# Side-chain replacements in a minibinder against an IS200-like transposase

The target was a transposase IS200-like domain-containing protein from Oscillospiraceae, and the sequence used may represent a single domain. Its binding site combined a stretch of β-sheet bearing aromatic and histidine side chains with the neighbouring helices and loops.

Target sequence: MTSEDLPRRKKIRLEGYDYSANGLYFVTICVTEKYQVLWENVGANSVRPLTANEILHPKLSVTGKLVKRKLTEISEHYPDVFVEMSCIMSDHVHIIIKIEKQPKNGRTLSTPTSETPTLSRVIKHFKEAVTKELGYSIWQKSFYDTIIKNRKQHAEIRQYIANNPAKYVKIAFDEQDMK

The binder had 94 residues in three helices, the second of which lay along the site.

Starting design: MTEEEAIEELKKAIKKVEERGKRAYERAKTVEEYVAAMGLLIDLADMADFLAFKAILKGTVKPEIAKKLAKESIKRLKKIFKKALKKYKKLKKQ

The two are predicted to dock like this:
């Protein structure tokens, strides 16, 4: 006997939602624990002491710069898809993706082309582009996403992204402690 | 899922973040390894904050509870960072 689905008050991902619909999506993509590689580890190659400022304000590695470049190239591959904001951390990336389809001659064409891909396809393509240039994958298999549903949530997510990495300098570590 | 279950999941996820940071510090021995541990601890503070923020966005945990858990975790990560910094400074003086 198959159990009936019970009503669920909250779902992590909306079932049946069209993830190619116009809108804003908050995405987080993680690097595997083995490959903490998006920031430059300056101390590993330096013969001099690092300053507090250098420890607190990490620079993108060669790989991190590649990731940044591939993010900017998303709209070249998918003209209706834009990266509104991003923040690259050492082992993960936070992204606001905007899907903005344009009407054609005041009507909607139903074509089988990749005119407007799903969010999952966009992220898969991005991950594959980085992997192709590196020659190996750094990524965890999945990603976190949520639909940005209203102006308040959008503002909260923008503020969250805008404060990184400067946010964790203020929240986690006091620059005075570094003296 | 109940809020109590969601809070427990968040606590477990944050604990894993903290364990990564503690492990990196405990395994470090060289100047380079302490620098790497300090960098990781900064990134892990952001991950703890993100886990709480994700729970808030999903509506599974009340904002005040999620923020408190993240803040407490960040304090523990900061203590480990300070220990790593002391070790780094000591080794650079040798």
């Amino acid at each position: 006997m198959t159990s009936e689905d019970l009503p669920r008050r909250k779902k992590i991902r909306l079932e049946g939602y069209d993830y190619s619909a116009n809108g804003l999506y908050f995405v987080t993509i993680c690097v595997t624990e083995k490959y903490q590689v998006l920031w430059e580890n300056v101390g590993a190659n330096s013969v001099r002491p690092l300053t507090a400022n250098e420890i607190l304000h990490p620079k993108l590695s060669v790989t991190g710069k590649l990731v940044k470049r591939k993010l900017t190239e998303i709209s070249e591959h998918y003209p209706d898809v834009f990266v509104e904001m991003s923040c690259i951390m050492s082992d993960h990336v936070h992204i606001i993706i905007k899907i903005e389809k344009q009407p054609k001659n005041g009507r909607t064409l139903s074509t089988p082309t990749s005119e407007t891909p799903t969010l999952s396809r966009v992220i898969k393509h991005f991950k594959e582009a980085v992997t192709k240039e590196l020659g190996y994958s750094i990524w965890q298999k999945s990603f976190y996403d949520t639909i940005i549903k209203n102006r308040k949530q959008h503002a909260e997510i923008r503020q969250y992204i805008a404060n990184n990495p400067a946010k964790y300098v203020k929240i986690a570590f006091d620059e005075q402690d570094m003296k | 899922m109940t809020e109590e279950e969601a809070i427990e999941e968040l606590k477990k996820a944050i604990k894993k973040v903290e364990e990564r940071g503690k492990r990196a510090y405990e395994r470090a021995k060289t100047v380079e390894e302490y620098v790497a541990a300090m960098g990781l601890l900064i990134d892990l503070a952001d991950m703890a904050d993100f886990l709480a923020f994700k729970a808030i966005l999903k509506g599974t945990v009340k904002p005040e509870i999620a923020k408190k858990l993240a803040k407490e975790s960040i304090k523990r990560l900061k203590k480990i960072f300070k220990k790593a910094l002391k070790k780094y400074k000591k080794l650079k003086k040798q």

All structures and effects on binding described here, however plausible, were computed rather than measured. Each mutant was made from, and compared with, the best design up to that point, called the working design. Replaced residues always belonged to the binder.

## Phenylalanine in place of Leu57, arginine in place of Lys82

Leu57, in helix 2, touched the target's Phe26, Gln153 and Ile157, while Lys82, in helix 3, formed a salt bridge with target Asp177. With both replaced, predicted affinity was much lower. Arginine preserved the salt bridge, but phenylalanine lost the Phe26 contact, making position 57 the likelier cause.

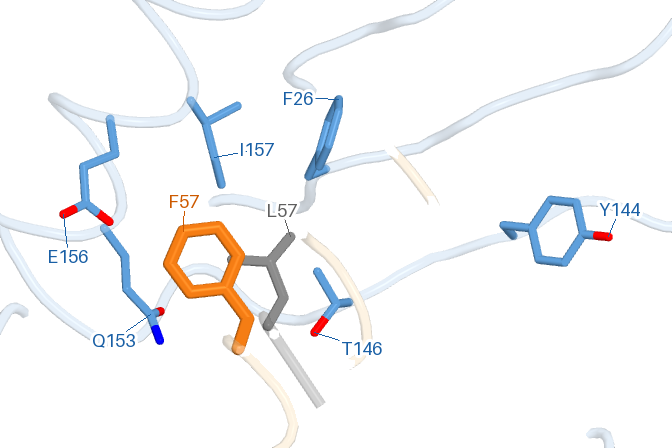
Phenylalanine (orange) in place of Leu57 (gray), with target residues in blue, including Phe26, Gln153 and Ile157. Only one of the repeated predictions is pictured each time, with dashes for its possible hydrogen bonds; the text follows the consensus of the predictions, so the two can differ.

## Tryptophan in place of Leu57, methionine in place of Phe81

This mutant changed Leu57 along with Phe81, which reached from helix 3 to the target's Ile55, Phe173 and Met178. The pair was predicted to be tolerated, without a gain, and was not kept. Tryptophan retained leucine's contacts and added target Thr146, while methionine lay against target Ala172 and Phe173. Opposing effects may have cancelled.

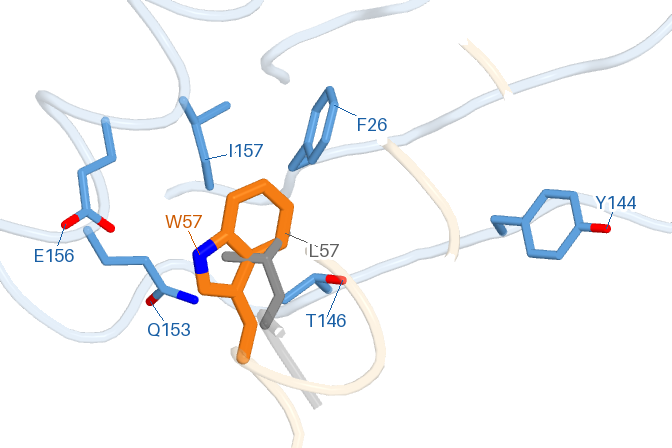
Tryptophan in place of Leu57, near target Phe26, Thr146, Gln153 and Ile157.

## Methionine in place of both Glu32 and Leu57

Glu32, at the opposite end of helix 2 from Leu57, rested against target Ala44. With methionine at both positions, the modelled interface deteriorated sharply. Met32 only grazed Ala44, and Met57 missed target Phe26. Either loss could have been responsible.

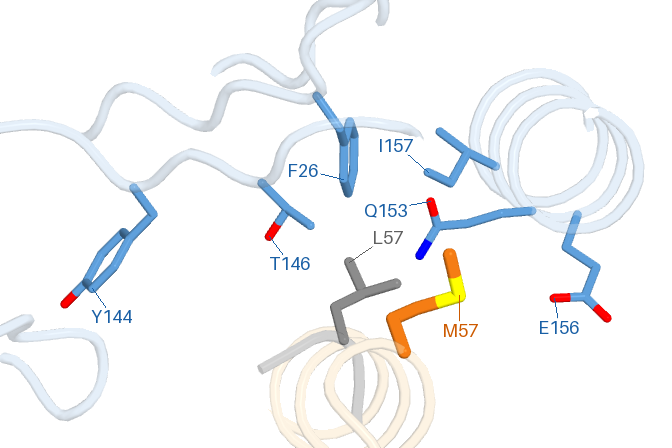
Methionine in place of Leu57, near target Phe26, Gln153 and Ile157.

## Lysine in place of Leu57

Here Leu57 alone was replaced, beside the target's Phe26 and Ile157. Lysine was predicted to be severely damaging, and the binder could not be placed reliably. These nonpolar neighbours probably accommodated a charged group poorly.

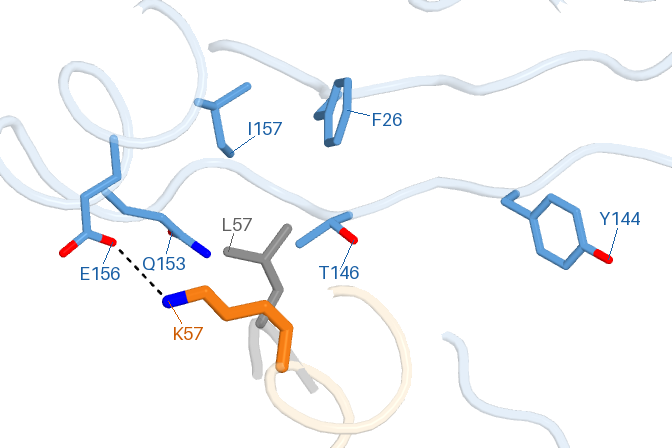
Lysine in place of Leu57, with target Phe26, Gln153 and Ile157.

## Leucine in place of Phe53

Phe53, in helix 2, contacted the target's Phe26, Glu156, Ile157 and Tyr160. With leucine there, predicted affinity increased, and this mutant became the working design. Leucine touched only Phe26 and Tyr160, but binder Lys78 gained a hydrogen bond to the backbone of target Ile171. The smaller side chain may have let the binder settle more comfortably.

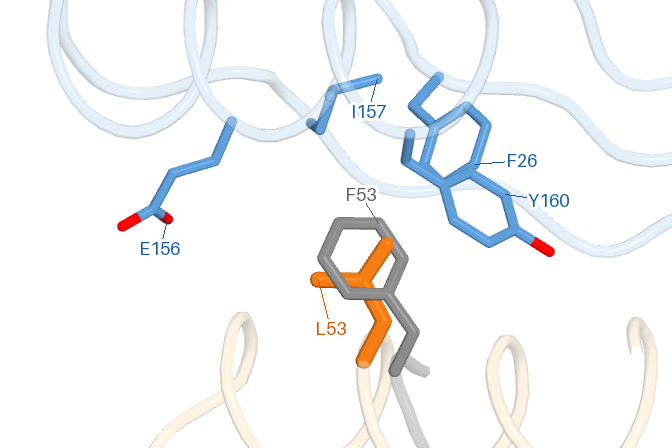
Leucine in place of Phe53, among target Phe26, Glu156, Ile157 and Tyr160.

## Alanine in place of Phe50, glutamine in place of Leu85

Phe50, in helix 2, covered the target's strand residues Phe26, Thr28, His94 and Tyr144, and Leu85, in helix 3, met target Phe173. Replacing both was predicted to be very harmful, leaving no dependable model of the complex. Loss of the aromatic ring was a plausible cause, although the polar glutamine may have contributed.

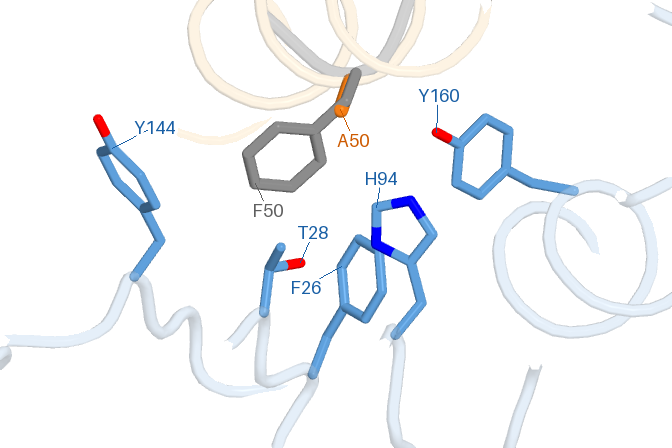
Alanine in place of Phe50, laid onto the earlier design's pose beside target Phe26, Thr28, His94 and Tyr144.

## Isoleucine in place of Leu57, arginine in place of Lys92

Leu57 now touched target Thr146 as well as its original partners. Lys92, in helix 3, contacted target Pro49 and hydrogen-bonded to the backbone of target Ser46. Predicted affinity decreased steeply in this mutant. Ile57 made a backbone hydrogen bond to target Gln153 but lost target Phe26 and Thr146, and Arg92 found no lasting partner, so both replacements may have mattered.

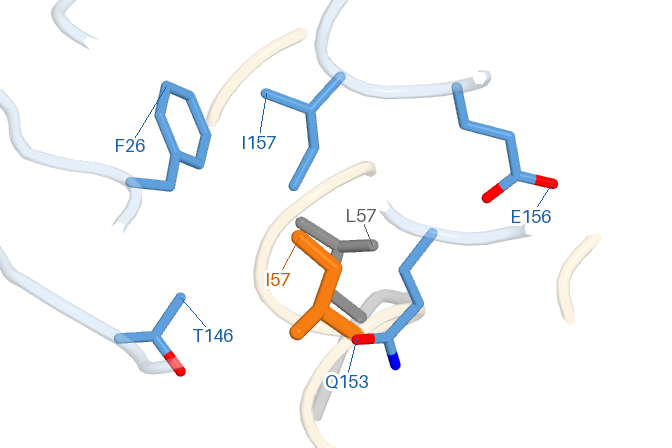
Isoleucine in place of Leu57, near target Phe26, Thr146 and Gln153.

## Phenylalanine in place of Ala45, tyrosine in place of Leu57

Ala45, in helix 2, touched only target Tyr168, while Leu57 sat among the target's Phe26, Thr146, Gln153 and Ile157. The modelled interface improved, and both replacements were carried forward. Phe45 extended across target Tyr168, Ile171 and Ala172. Tyr57 gave up Phe26 but kept the other contacts and hydrogen-bonded to target Glu156. Added nonpolar burial, the new bond or both could explain the gain.

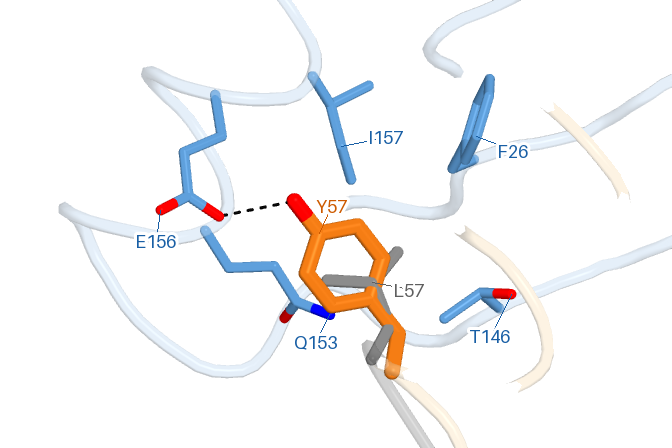
Tyrosine in place of Leu57, near target Thr146, Gln153, Glu156 and Ile157.

## Isoleucine in place of Asp46, leucine in place of Met47

Midway along helix 2, Asp46 hydrogen-bonded to the target's His92, His94, Tyr160 and Asn164, and Met47 leaned on the same His92. The double replacement was predicted to be highly damaging, and no reliable binding arrangement emerged. Isoleucine's inability to form side-chain hydrogen bonds was a likely reason, though its effect was not isolated.

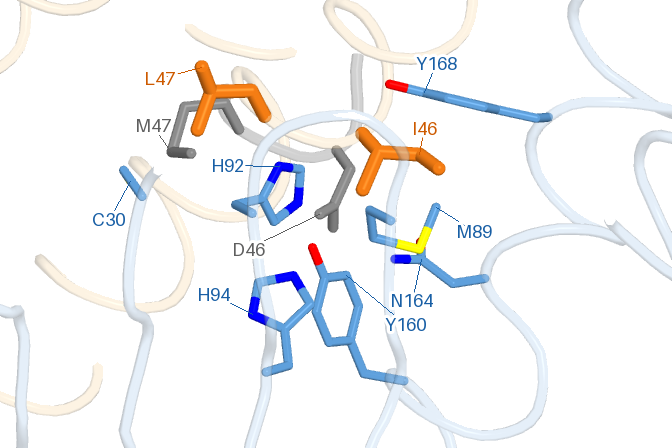
Isoleucine in place of Asp46 and leucine in place of Met47, with target His92, His94, Tyr160 and Asn164.

## Glutamine in place of Gly39

Gly39, in helix 2, only brushed the target's Gln36 and Trp39. Glutamine left predicted affinity about the same, so the working design stood. The new side chain lay against Trp39 and hydrogen-bonded to the backbone of target Glu40. Contacts lost by binder Ile42 and Asp43 may have offset these gains.

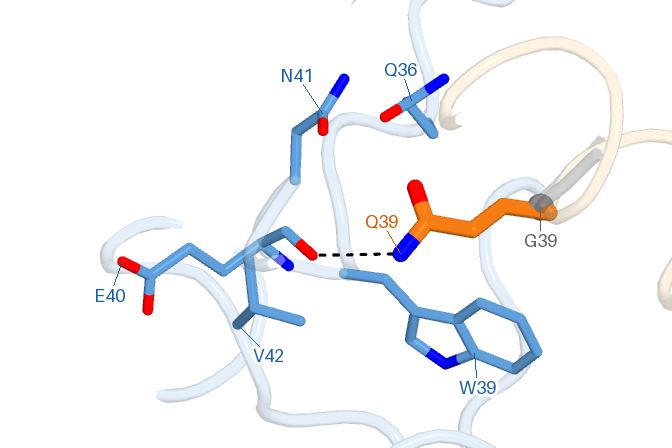
Glutamine in place of Gly39, near target Gln36, Trp39 and Glu40.

## Proline in place of Asp49, leucine in place of Tyr57

Asp49, in helix 2, formed a salt bridge with target Lys167 and a hydrogen bond with target Tyr168, while Tyr57 bonded to target Glu156. The mutant's predicted affinity was far lower. These polar interactions disappeared and the binder shifted on the target. Proline, lacking a backbone amide hydrogen, may also have strained the helix.

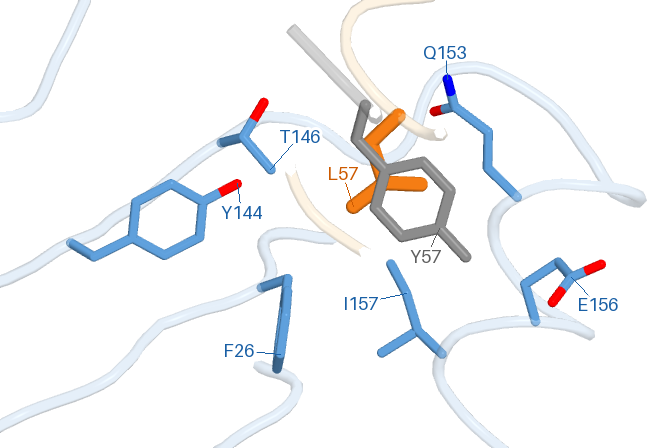
Leucine in place of Tyr57, near target Gln153, Glu156 and Ile157.

## Histidine in place of Lys78

Lys78, in helix 3, bonded to the backbone of target Ile171 and formed a salt bridge with target Asp174. Histidine was predicted to be harmless but offered no advantage and was not adopted. It hydrogen-bonded to the target backbone at Ile171 and Ala172, perhaps compensating for the missing salt bridge.

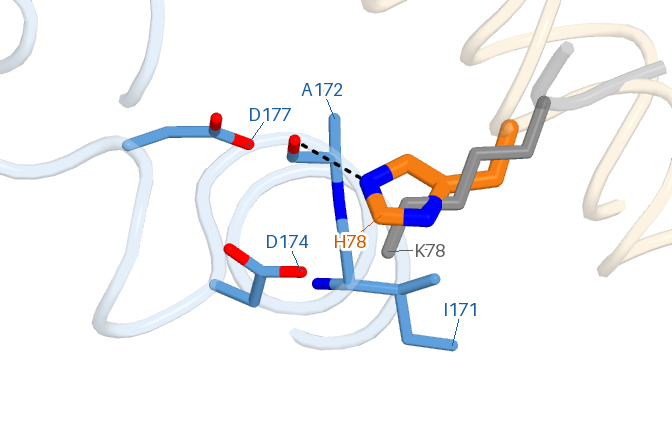
Histidine in place of Lys78, near target Ile171, Ala172 and Asp174.

## Phenylalanine in place of Asp46

This mutant changed only Asp46, the hydrogen-bonding partner of target His92, His94, Tyr160 and Asn164. The modelled interface deteriorated greatly, and the binder's position became uncertain. A bulky nonpolar ring presumably could neither fit this site nor satisfy its polar groups.

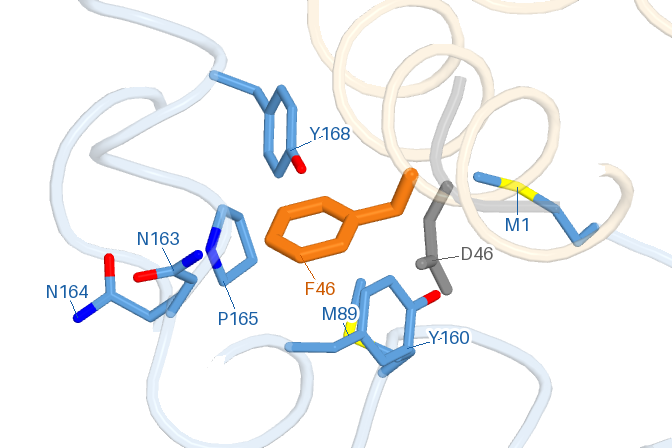
Phenylalanine in place of Asp46, with target Met89, Tyr160, Asn164 and Tyr168.

## Glutamine in place of Val35, glycine in place of Phe45

In helix 2, Val35 touched target Asn41 and Gly43, and Phe45 covered target Tyr168, Ile171 and Ala172. Together the replacements were predicted to be strongly harmful. Gln35 hydrogen-bonded to target Ser46 and the backbone of target Arg48, but Gly45 scarcely reached Tyr168. Lost packing and glycine's flexibility may have outweighed the new bonds.

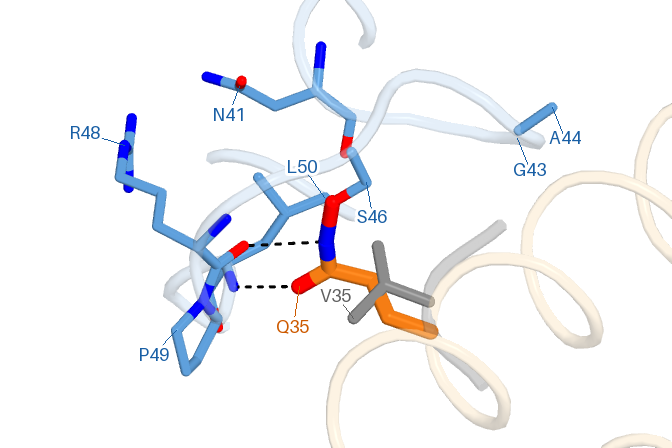
Glutamine in place of Val35, near target Asn41, Ser46, Arg48 and Pro49.

## Isoleucine in place of Phe50

Phe50, lying on the target's Phe26, Thr28, His94 and Tyr144, was next replaced alone. Predicted affinity decreased markedly. Isoleucine kept Phe26 and His94 and reached target Tyr160, but lost Thr28 and Tyr144. Hydrophobicity alone seemed insufficient without the breadth of a flat ring.

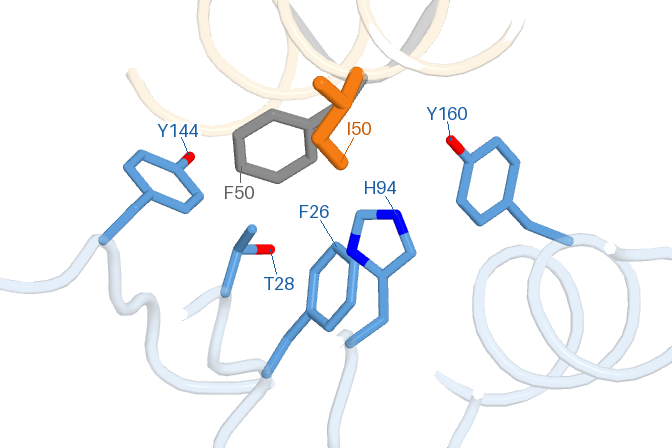
Isoleucine in place of Phe50, among target Phe26, Thr28, His94, Tyr144 and Tyr160.

## Valine in place of Glu32, leucine in place of Lys58

Glu32 touched target Ala44, whereas Lys58, also in helix 2, had no consistent target partner. Predicted affinity was much lower for this mutant, which yielded no trustworthy complex. The sparse original contacts did not explain so large an effect.

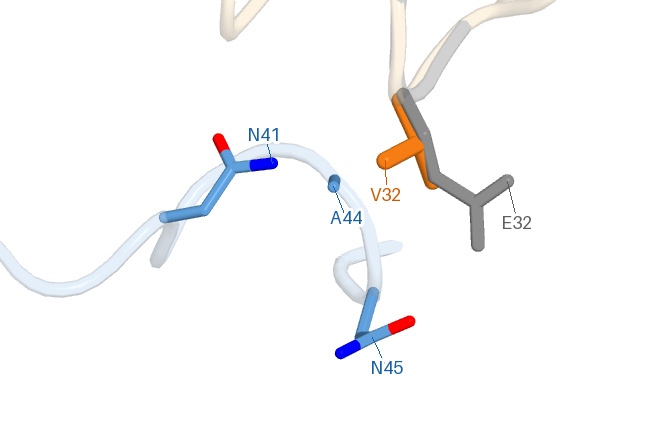
Valine in place of Glu32, laid onto the earlier design's pose beside target Asn41, Ala44 and Asn45.

## Valine in place of Leu53

Leu53 rested against the target's Phe26 and Tyr160. Valine was predicted to be very damaging. It made no persistent target contact, suggesting that it was too short for a space that suited leucine better than phenylalanine.

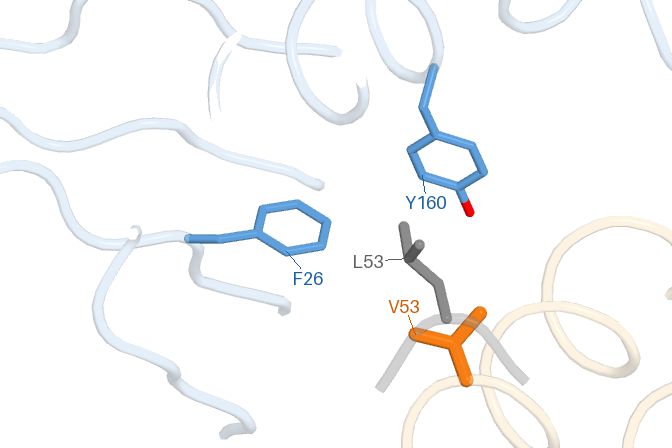
Valine in place of Leu53, near target Phe26 and Tyr160.

## Glutamine in place of Gly39, glycine in place of Asp43

Gly39 lightly touched target Gln36 and Trp39. One helical turn away, Asp43 hydrogen-bonded to the backbone of target Ser90 and Asp91, but held its negative charge near that of Asp91. The pair was predicted to be advantageous and entered the working design.

Gln39 again engaged target Trp39 and Glu40, and its backbone now bonded to Ser90, while Gly43 made only glancing contacts. Because glutamine alone had changed little, the gain appeared to depend on replacing Asp43, possibly in cooperation with Gln39. Relief of charge repulsion was a likely reason.

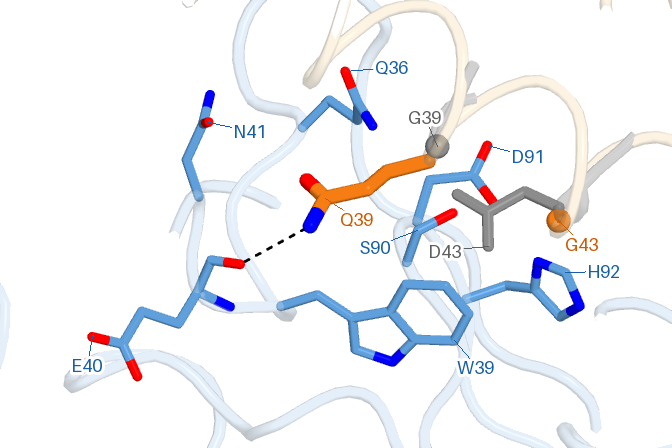
Glycine in place of Asp43 and glutamine in place of Gly39, near target Trp39, Glu40, Ser90 and Asp91.

## The final design and the target's preferences

The best design overall carried Gln39, Gly43, Phe45, Leu53 and Tyr57, all in helix 2. Its predicted affinity was far higher than that of the starting design, and its interface was modelled with confidence.

Final design: MTEEEAIEELKKAIKKVEERGKRAYERAKTVEEYVAAMQLLIGLFDMADFLALKAIYKGTVKPEIAKKLAKESIKRLKKIFKKALKKYKKLKKQ

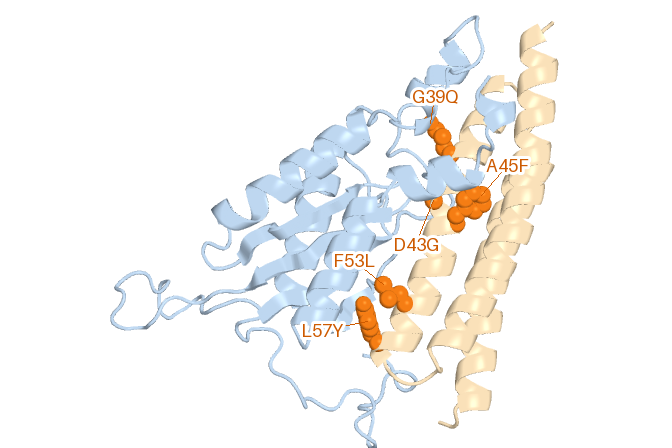
The final complex, with the target pale blue, the binder pale orange and side chains differing from the start shown as orange spheres.

The predictions favored an interface carried by binder Asp46, hydrogen-bonded to the target's His92, His94 and Tyr160, and binder Phe50, spread across the target's strands. Beside them, position 53 was best served by leucine's intermediate size. An aromatic ring at 45 and tyrosine at 57 were favored as a pair, as were glutamine at 39 and glycine at 43. Binder Asp49 supplied a complementary charge for target Lys167, while helix 3 offered some latitude at position 78.

The predictions argued against nonpolar residues at binder position 46, loss of the ring at 50, valine at 53, lysine at 57 and an acidic side chain at 43, next to target Asp91. Less certainly, because they were tested only in pairs, they also disfavored glycine at 45, proline at 49, nonpolar replacements at 32, and side chains at 57 that reached only the target's Gln153 and Ile157.